A minibinder for the β-sheet edge of a Bacillus G:T/U mismatch-specific DNA glycosylase

The exposed edge of a β-sheet poses a mixed chemical problem. Its backbone amides and carbonyls need hydrogen-bond partners once water is displaced, while the adjoining face may set oily side chains right beside charged ones. The target here, a G:T/U mismatch-specific DNA glycosylase from Bacillus, presents such a site to a minibinder of 84 residues.

Target sequence: MDILGEMKQMYMYEAILDILAKNGPASISSICQEMNQLNSLHQSVEKTIQPSQVKTAITRKKDLFKMKENVVFIDPEKDIQSLLVNICLGLGPQLTFSVDFVKNRFVFFEWNLDSTKVSTNKISPPKNGGNLEIFKKDLYRIRIWDWEGEYHPQGIVLDGPSWSIKLVTMGKVYQSEGHQHFPKDWKSLCRGLSKLTGIDLN

Starting binder sequence: MKKRKYTLRVSFEDGTVKEVEIDLDKGTAIRGDIEFIDEDEDFDDDDEDIFLDIEIFFDDGVVVSVRVSEDGKVKIKIRRRKRR

Structure prediction before any mutation:
Amino acid sequence: MDILGEMKQMYMYEAILDILAKNGPASISSICQEMNQLNSLHQSVEKTIQPSQVKTAITRKKDLFKMKENVVFIDPEKDIQSLLVNICLGLGPQLTFSVDFVKNRFVFFEWNLDSTKVSTNKISPPKNGGNLEIFKKDLYRIRIWDWEGEYHPQGIVLDGPSWSIKLVTMGKVYQSEGHQHFPKDWKSLCRGLSKLTGIDLN
Amino acid sequence: MKKRKYTLRVSFEDGTVKEVEIDLDKGTAIRGDIEFIDEDEDFDDDDEDIFLDIEIFFDDGVVVSVRVSEDGKVKIKIRRRKRR
Repeated sequence: MDILGEMKQMYMYEAILDILAKNGPASISSICQEMNQLNSLHQSVEKTIQPSQVKTAITRKKDLFKMKENVVFIDPEKDIQSLLVNICLGLGPQLTFSVDFVKNRFVFFEWNLDSTKVSTNKISPPKNGGNLEIFKKDLYRIRIWDWEGEYHPQGIVLDGPSWSIKLVTMGKVYQSEGHQHFPKDWKSLCRGLSKLTGIDLN
Repeated sequence: MKKRKYTLRVSFEDGTVKEVEIDLDKGTAIRGDIEFIDEDEDFDDDDEDIFLDIEIFFDDGVVVSVRVSEDGKVKIKIRRRKRR
């Protein structure tokens, strides 16, 4: 067991995603070499990763990875580029998160109706670009592209929170929105956004 | 309704925060690097190095268009959606 990596462990498919996002399409052997080089730089005592382990991880995630002529690449419809999230709390603040994974930047908007209220926003959100990589993994883990287009109650309901997301990938744009109703992993998205921005969404 | 004031806070990944108070009845207040664009004008097509162009929709029919440049300058246009 590698004691240096256990607290920051990610699934092998996530490491493959990172390598492909950084380096572009690559063979299984090239991916395996890159993973082993990264382990060596972290002075890990883990056993050498074998190409068969990489192939198995790719095969288990055929909805994320495609292969042509021994070259692996991320399915363009799952190659996440940016995310826009809107949350409207009725008469409370409207929140907008714009995250650009290509430029490795984000902007957070807070819109308050009453200028006399003290904002809950803290002055110093995280400054680490590595937080965007962690947040990108959160999006893959919840499989955000599988969300339905609409989450609405039956009948007419005027009160309660509204939300929307727009996920842009290389090959497709996904949109979801809802009122009072949420996908199963909504709280996980909110936790990821809170970790990214420092804003308490819970 | 016409006396409503809004505070917009824009936070960037580097910890920079810009705030502006907006009076919908009197148009706009400019504070620092935030420029207001008249309702019937468009953002300048010649703007370069644009990081972000978005629209923010409010339940009361207000739409805020926001443009953020790579250097952190912010432009804002406020309009109302057509009546229905």

All structures and binding outcomes described here are computed rather than measured.

In the starting model, strand 1 of the binder and the loop after it pair with the target backbone at F106, F108, E110 and N112. Side chains from the binder's sheet cover target V107, F109, W111 and L113, and one end of the interface meets a charged cluster formed by target D100, K103 and R105. Each round changes the best binder so far, called the reference, and is judged against it.

Round 1. Variant K5Y/F51M is predicted to bind about as well as the reference. Binder position 5, in strand 1, only grazes the target around N112 and L113, whether it holds lysine or tyrosine. In strand 4, binder F51 lies against target D100, R105, F106 and V107; methionine keeps all of these but D100 and adds a backbone hydrogen bond to target S98. A flexible nonpolar chain seems able to stand in for the ring, although the paired changes cannot be assessed separately. The starting design remains the reference.

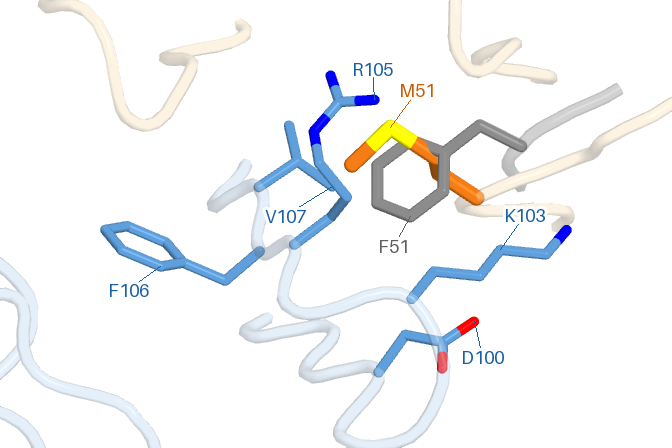
F51M is shown with the old side chain in gray, the new one in orange, and target D100, K103, R105, F106 and V107 in blue. These views use one predicted model apiece and draw its polar contacts as dashes; a bond that most other predictions lack is treated as absent in the text.

Round 2. Under F51W, predicted affinity for the target rises sharply. Tryptophan keeps the packing that phenylalanine makes with target D100, R105, F106 and V107, extends it to K103, and forms a hydrogen bond with D100. The indole probably suits this border between nonpolar and charged surface because it offers both a broad face for the hydrocarbon parts of its neighbors and an NH for a carboxylate. F51W is carried forward.

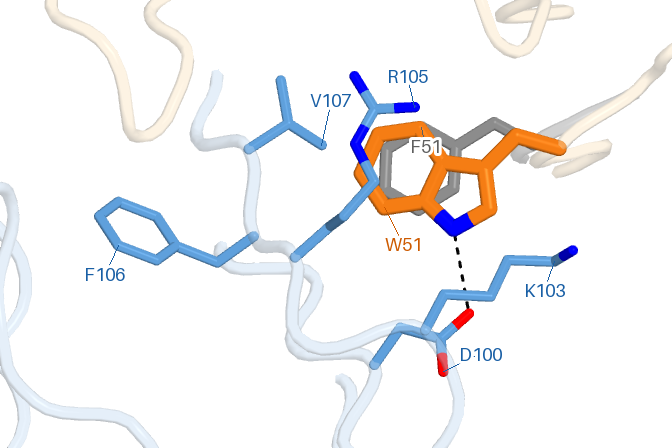
F51W is shown among target D100, K103, R105, F106 and V107.

Round 3. The prediction for I54F is much poorer binding. In the reference, I54 of binder strand 4 rests on target F109, but the variant cannot be placed reliably on the target, so its contacts are unknown. Both side chains are hydrophobic, which suggests a problem of shape: a rigid ring may not fit the space that a compact, branched chain fills between the sheets. The reference keeps I54.

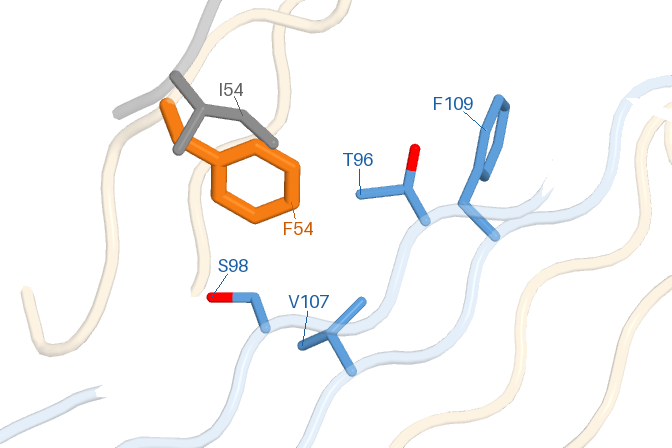
I54F is shown with target T96, S98, V107 and F109.

Round 4. Variant W51E behaves in the model as a severely compromised binder. The change removes the indole that spans the target's charged cluster and hydrogen-bonds to D100, and no trustworthy complex emerges. Glutamate might seem a good partner for target K103 and R105, but it offers little nonpolar surface to F106 and V107 and may be repelled by D100. W51 stays.

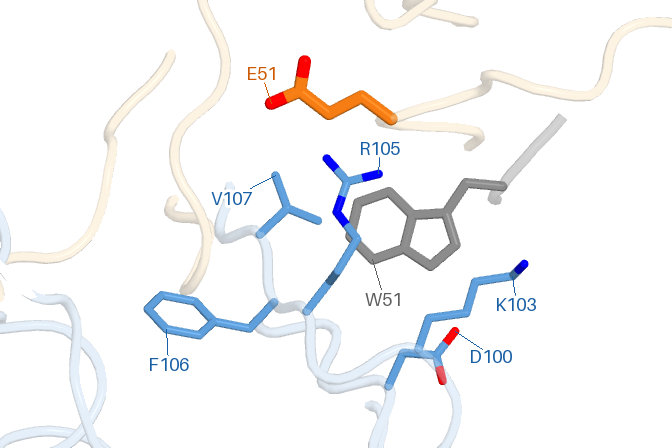
W51E is laid onto the reference pose beside target D100, K103, R105, F106 and V107.

Round 5. Under W51R, computed affinity falls steeply. Arginine could in principle replace the tryptophan's hydrogen bond to target D100, yet it would bring positive charge close to K103 and R105, and the model finds no dependable binding arrangement. With both charges faring badly and methionine apparently tolerated, binder position 51 seems to need an uncharged, largely nonpolar side chain. The reference again keeps tryptophan.

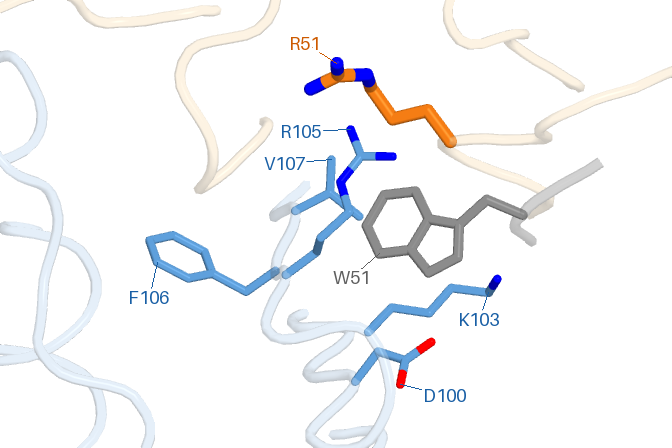
W51R is overlaid on the reference pose with target D100, K103, R105, F106 and V107.

Round 6. The expected result of E13L is much poorer binding. Binder E13, in the loop after strand 1, packs against target R105 and F106, forms a salt bridge with R105, and hydrogen-bonds to the F106 backbone through both its main chain and its side chain. The leucine variant has no well-defined position on the target. The likely cause is loss of the carboxylate, since leucine can supply neither the charge pairing nor the side-chain hydrogen bond. E13 is retained.

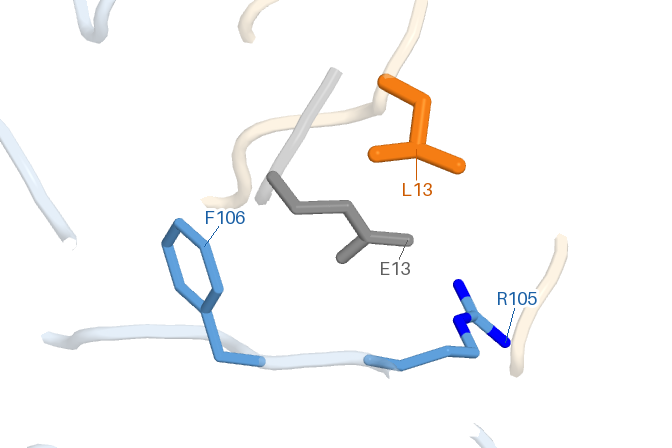
E13L is laid onto the reference pose next to target R105 and F106.

Round 7. Variant F58L is modelled as a far weaker binder. F58, in binder strand 4, lies against target W111 in the reference, whereas the variant's docking is too uncertain to interpret. Leucine preserves hydrophobicity but is shorter and lacks a flat aromatic face, so reach or ring-to-ring packing may matter here. The change is dropped.

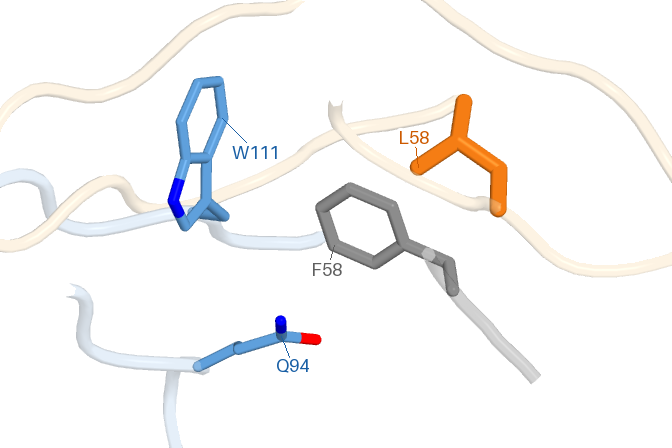
F58L is overlaid on the reference pose near target Q94 and W111.

Round 8. Under Y6L, predicted affinity goes up. Tyrosine at this position in binder strand 1 packs only against target L113, while leucine meets both W111 and L113. The binder also shifts: its F58 gains contact with target L113, its R9 stops packing against target E110, and its W51 loses both packing and hydrogen bonding with target D100. The smaller side chain plausibly lets this end of the interface nest more closely, and the result suggests that the bond to D100 is not indispensable. Y6L joins F51W in the reference.

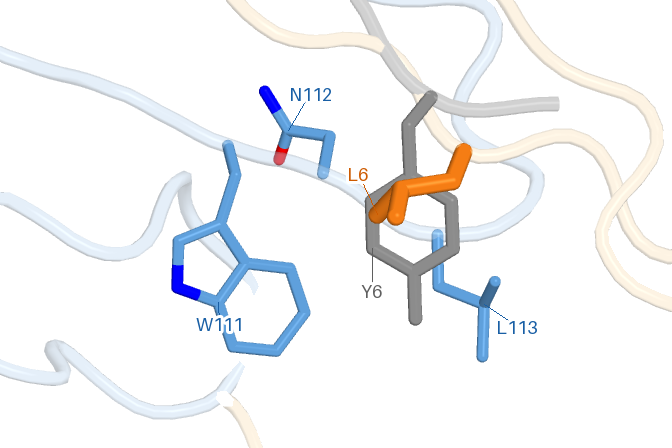
Y6L is shown with target W111, N112 and L113.

Round 9. The prediction for L8P is poorer binding. Binder L8, in the middle of strand 1, touches both F109 and W111 of the target; proline reaches only F109. Proline also lacks a backbone NH and fits poorly in a regular β-strand, so strain may add to the cost of the lost packing. The reference keeps L8.

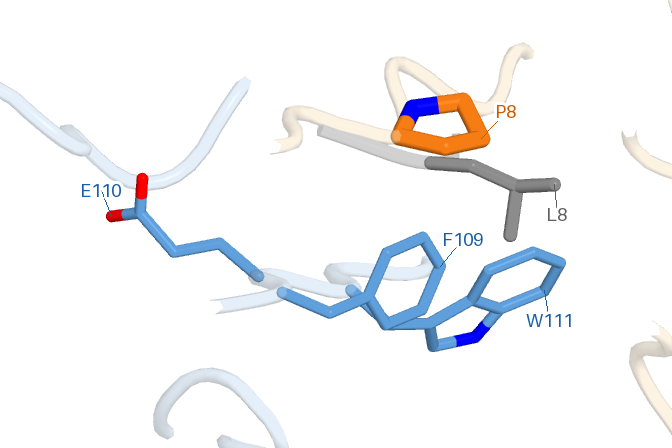
L8P is shown beside target F109, E110 and W111.

Round 10. Variant I56P is predicted to be a badly compromised binder. Isoleucine in binder strand 4 contacts target F109 and W111, and proline retains only W111. The whole binder moves, and although some new contacts form, binder K5 loses its backbone pairing with target D114, binder L6 leaves target L113, and binder E13 stops packing against target R105. Such widespread effects suggest that proline distorts the sheet that presents these residues. The change is rejected.

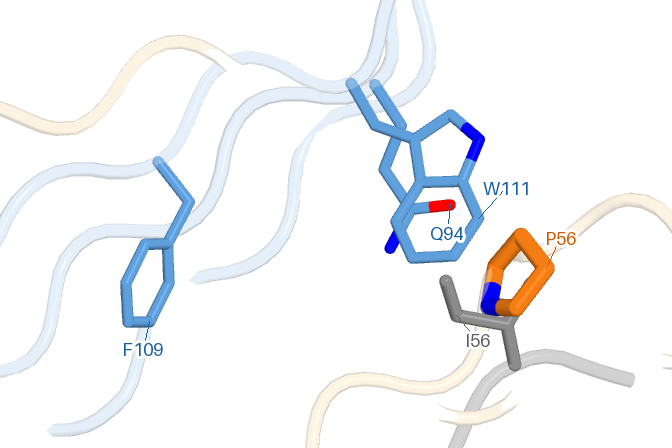
I56P is shown with target Q94, F109 and W111.

Round 11. Under T7N, computed affinity holds steady. Both residues pair backbone to backbone with target N112 from binder strand 1, and asparagine adds a side-chain hydrogen bond to the same partner. An exposed hydrogen bond often yields little because it replaces bonds to water, which may be the case here. The reference keeps T7.

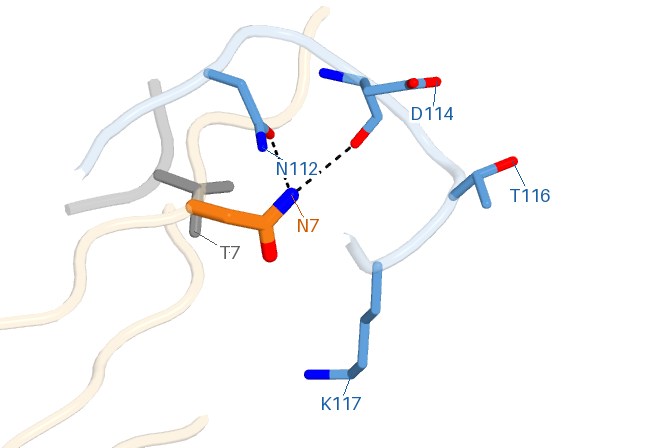
T7N is shown with target N112, D114, T116 and K117.

Round 12. The modelled outcome of R4Y is much poorer binding. Binder R4, early in strand 1, leans on target L113, and the tyrosine variant yields no reliable complex. That modest contact does not explain so large an effect, particularly as tyrosine can also pack against leucine. R4 stays.

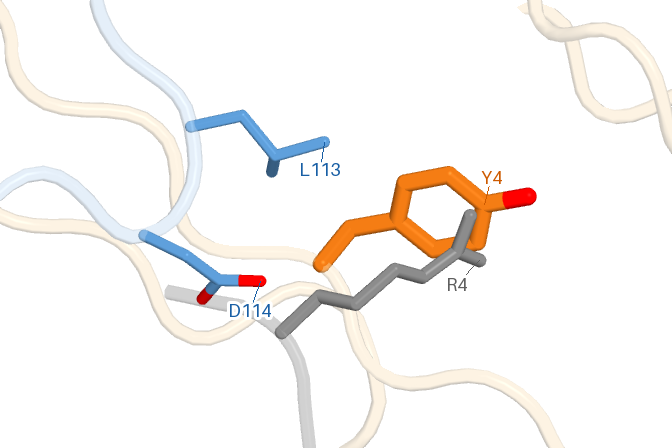
R4Y is laid onto the reference pose near target L113 and D114.

Round 13. Variant I56K behaves in the model as an improved binder. Lysine gives up the isoleucine's contact with target F109 but keeps W111, and it both packs against and hydrogen-bonds to target Q94. Elsewhere, the gains include binder L6 against target N112 and binder L24 against target L113, while binder E70 loses its salt bridge with target R105. Position 56 appears to lie at the rim of the hydrophobic patch, where lysine's methylene groups can cover a ring while its amine reaches a polar partner. Unlike proline, it also permits a normal strand backbone. I56K is carried forward.

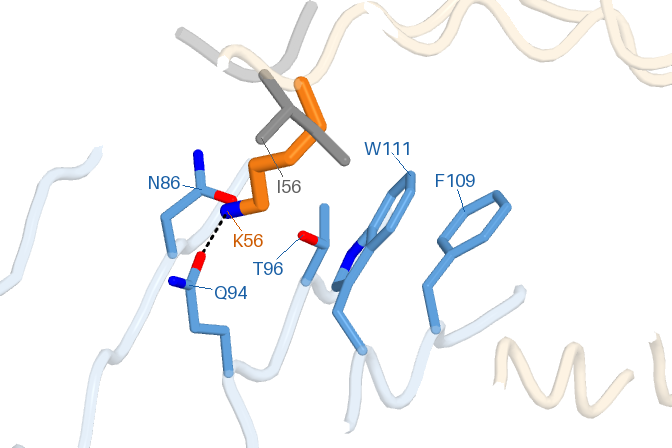
I56K is shown with target N86, Q94, T96, F109 and W111.

Round 14. Under F12I, predicted affinity goes down. F12, at the end of binder strand 1, sits against target V107, whereas isoleucine only brushes R105, F106 and V107. The contact between binder L24 and target L113 also disappears. The shorter side chain probably cannot span the gap that the ring fills, and F12 is retained.

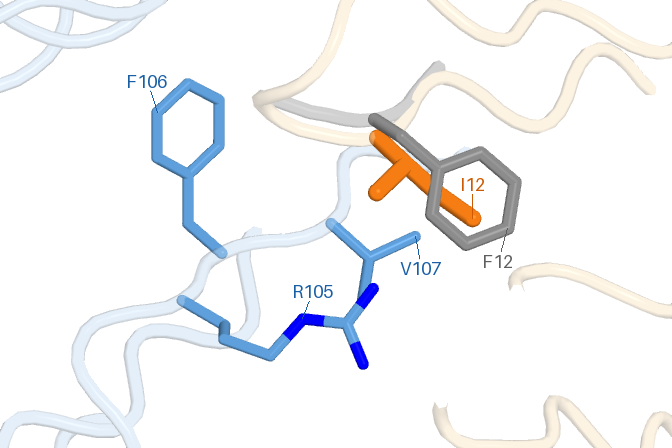
F12I is shown beside target R105, F106 and V107.

Round 15. The prediction for R9N/I22L is improved binding. In binder strand 1, asparagine preserves the backbone pairing with target E110 but gives up arginine's packing against that residue and its hydrogen bond to target S119. Binder position 22, in strand 2, makes no lasting contact with the target before or after. The contacts do not account for the gain, and neither change can be credited alone. Both are carried forward.

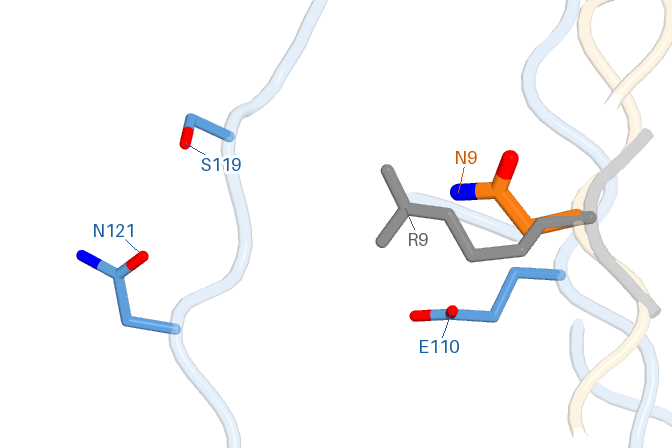
R9N is shown with target E110, S119 and N121.

The best design overall is Y6L/R9N/I22L/F51W/I56K. It is predicted to bind far better than the starting design, and its interface is modelled with confidence.

Final binder sequence: MKKRKLTLNVSFEDGTVKEVELDLDKGTAIRGDIEFIDEDEDFDDDDEDIWLDIEKFFDDGVVVSVRVSEDGKVKIKIRRRKRR

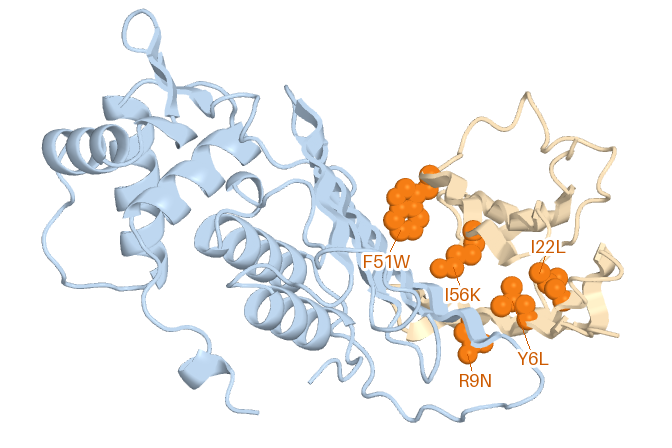
The final complex is shown with the target in pale blue, the binder in pale orange, and the side chains that differ from the start as orange spheres.

For this target, the predictions favor a binder that extends the β-sheet and covers its nonpolar face. Binder residues 5, 7, 9, 11 and 13 pair with the target backbone from D114 to F106. Aliphatic side chains at binder L6, L8 and I54, accompanied by V10, L52, V64 and V66, fit over target F109, W111 and L113. Phenylalanine is preferred to the shorter chains tried at binder positions 12 and 58, which in the final model meet target V107 and L113, respectively.

At the margins, the predictions favor side chains that combine packing with a polar group: tryptophan at binder position 51 against the target's charged cluster, glutamate at 13 beside target R105, and lysine at 56 reaching target Q94. They disfavor proline within the contacting strands, either charge at binder position 51, leucine in place of the carboxylate at 13, and the aromatic replacements tried at 4 and 54.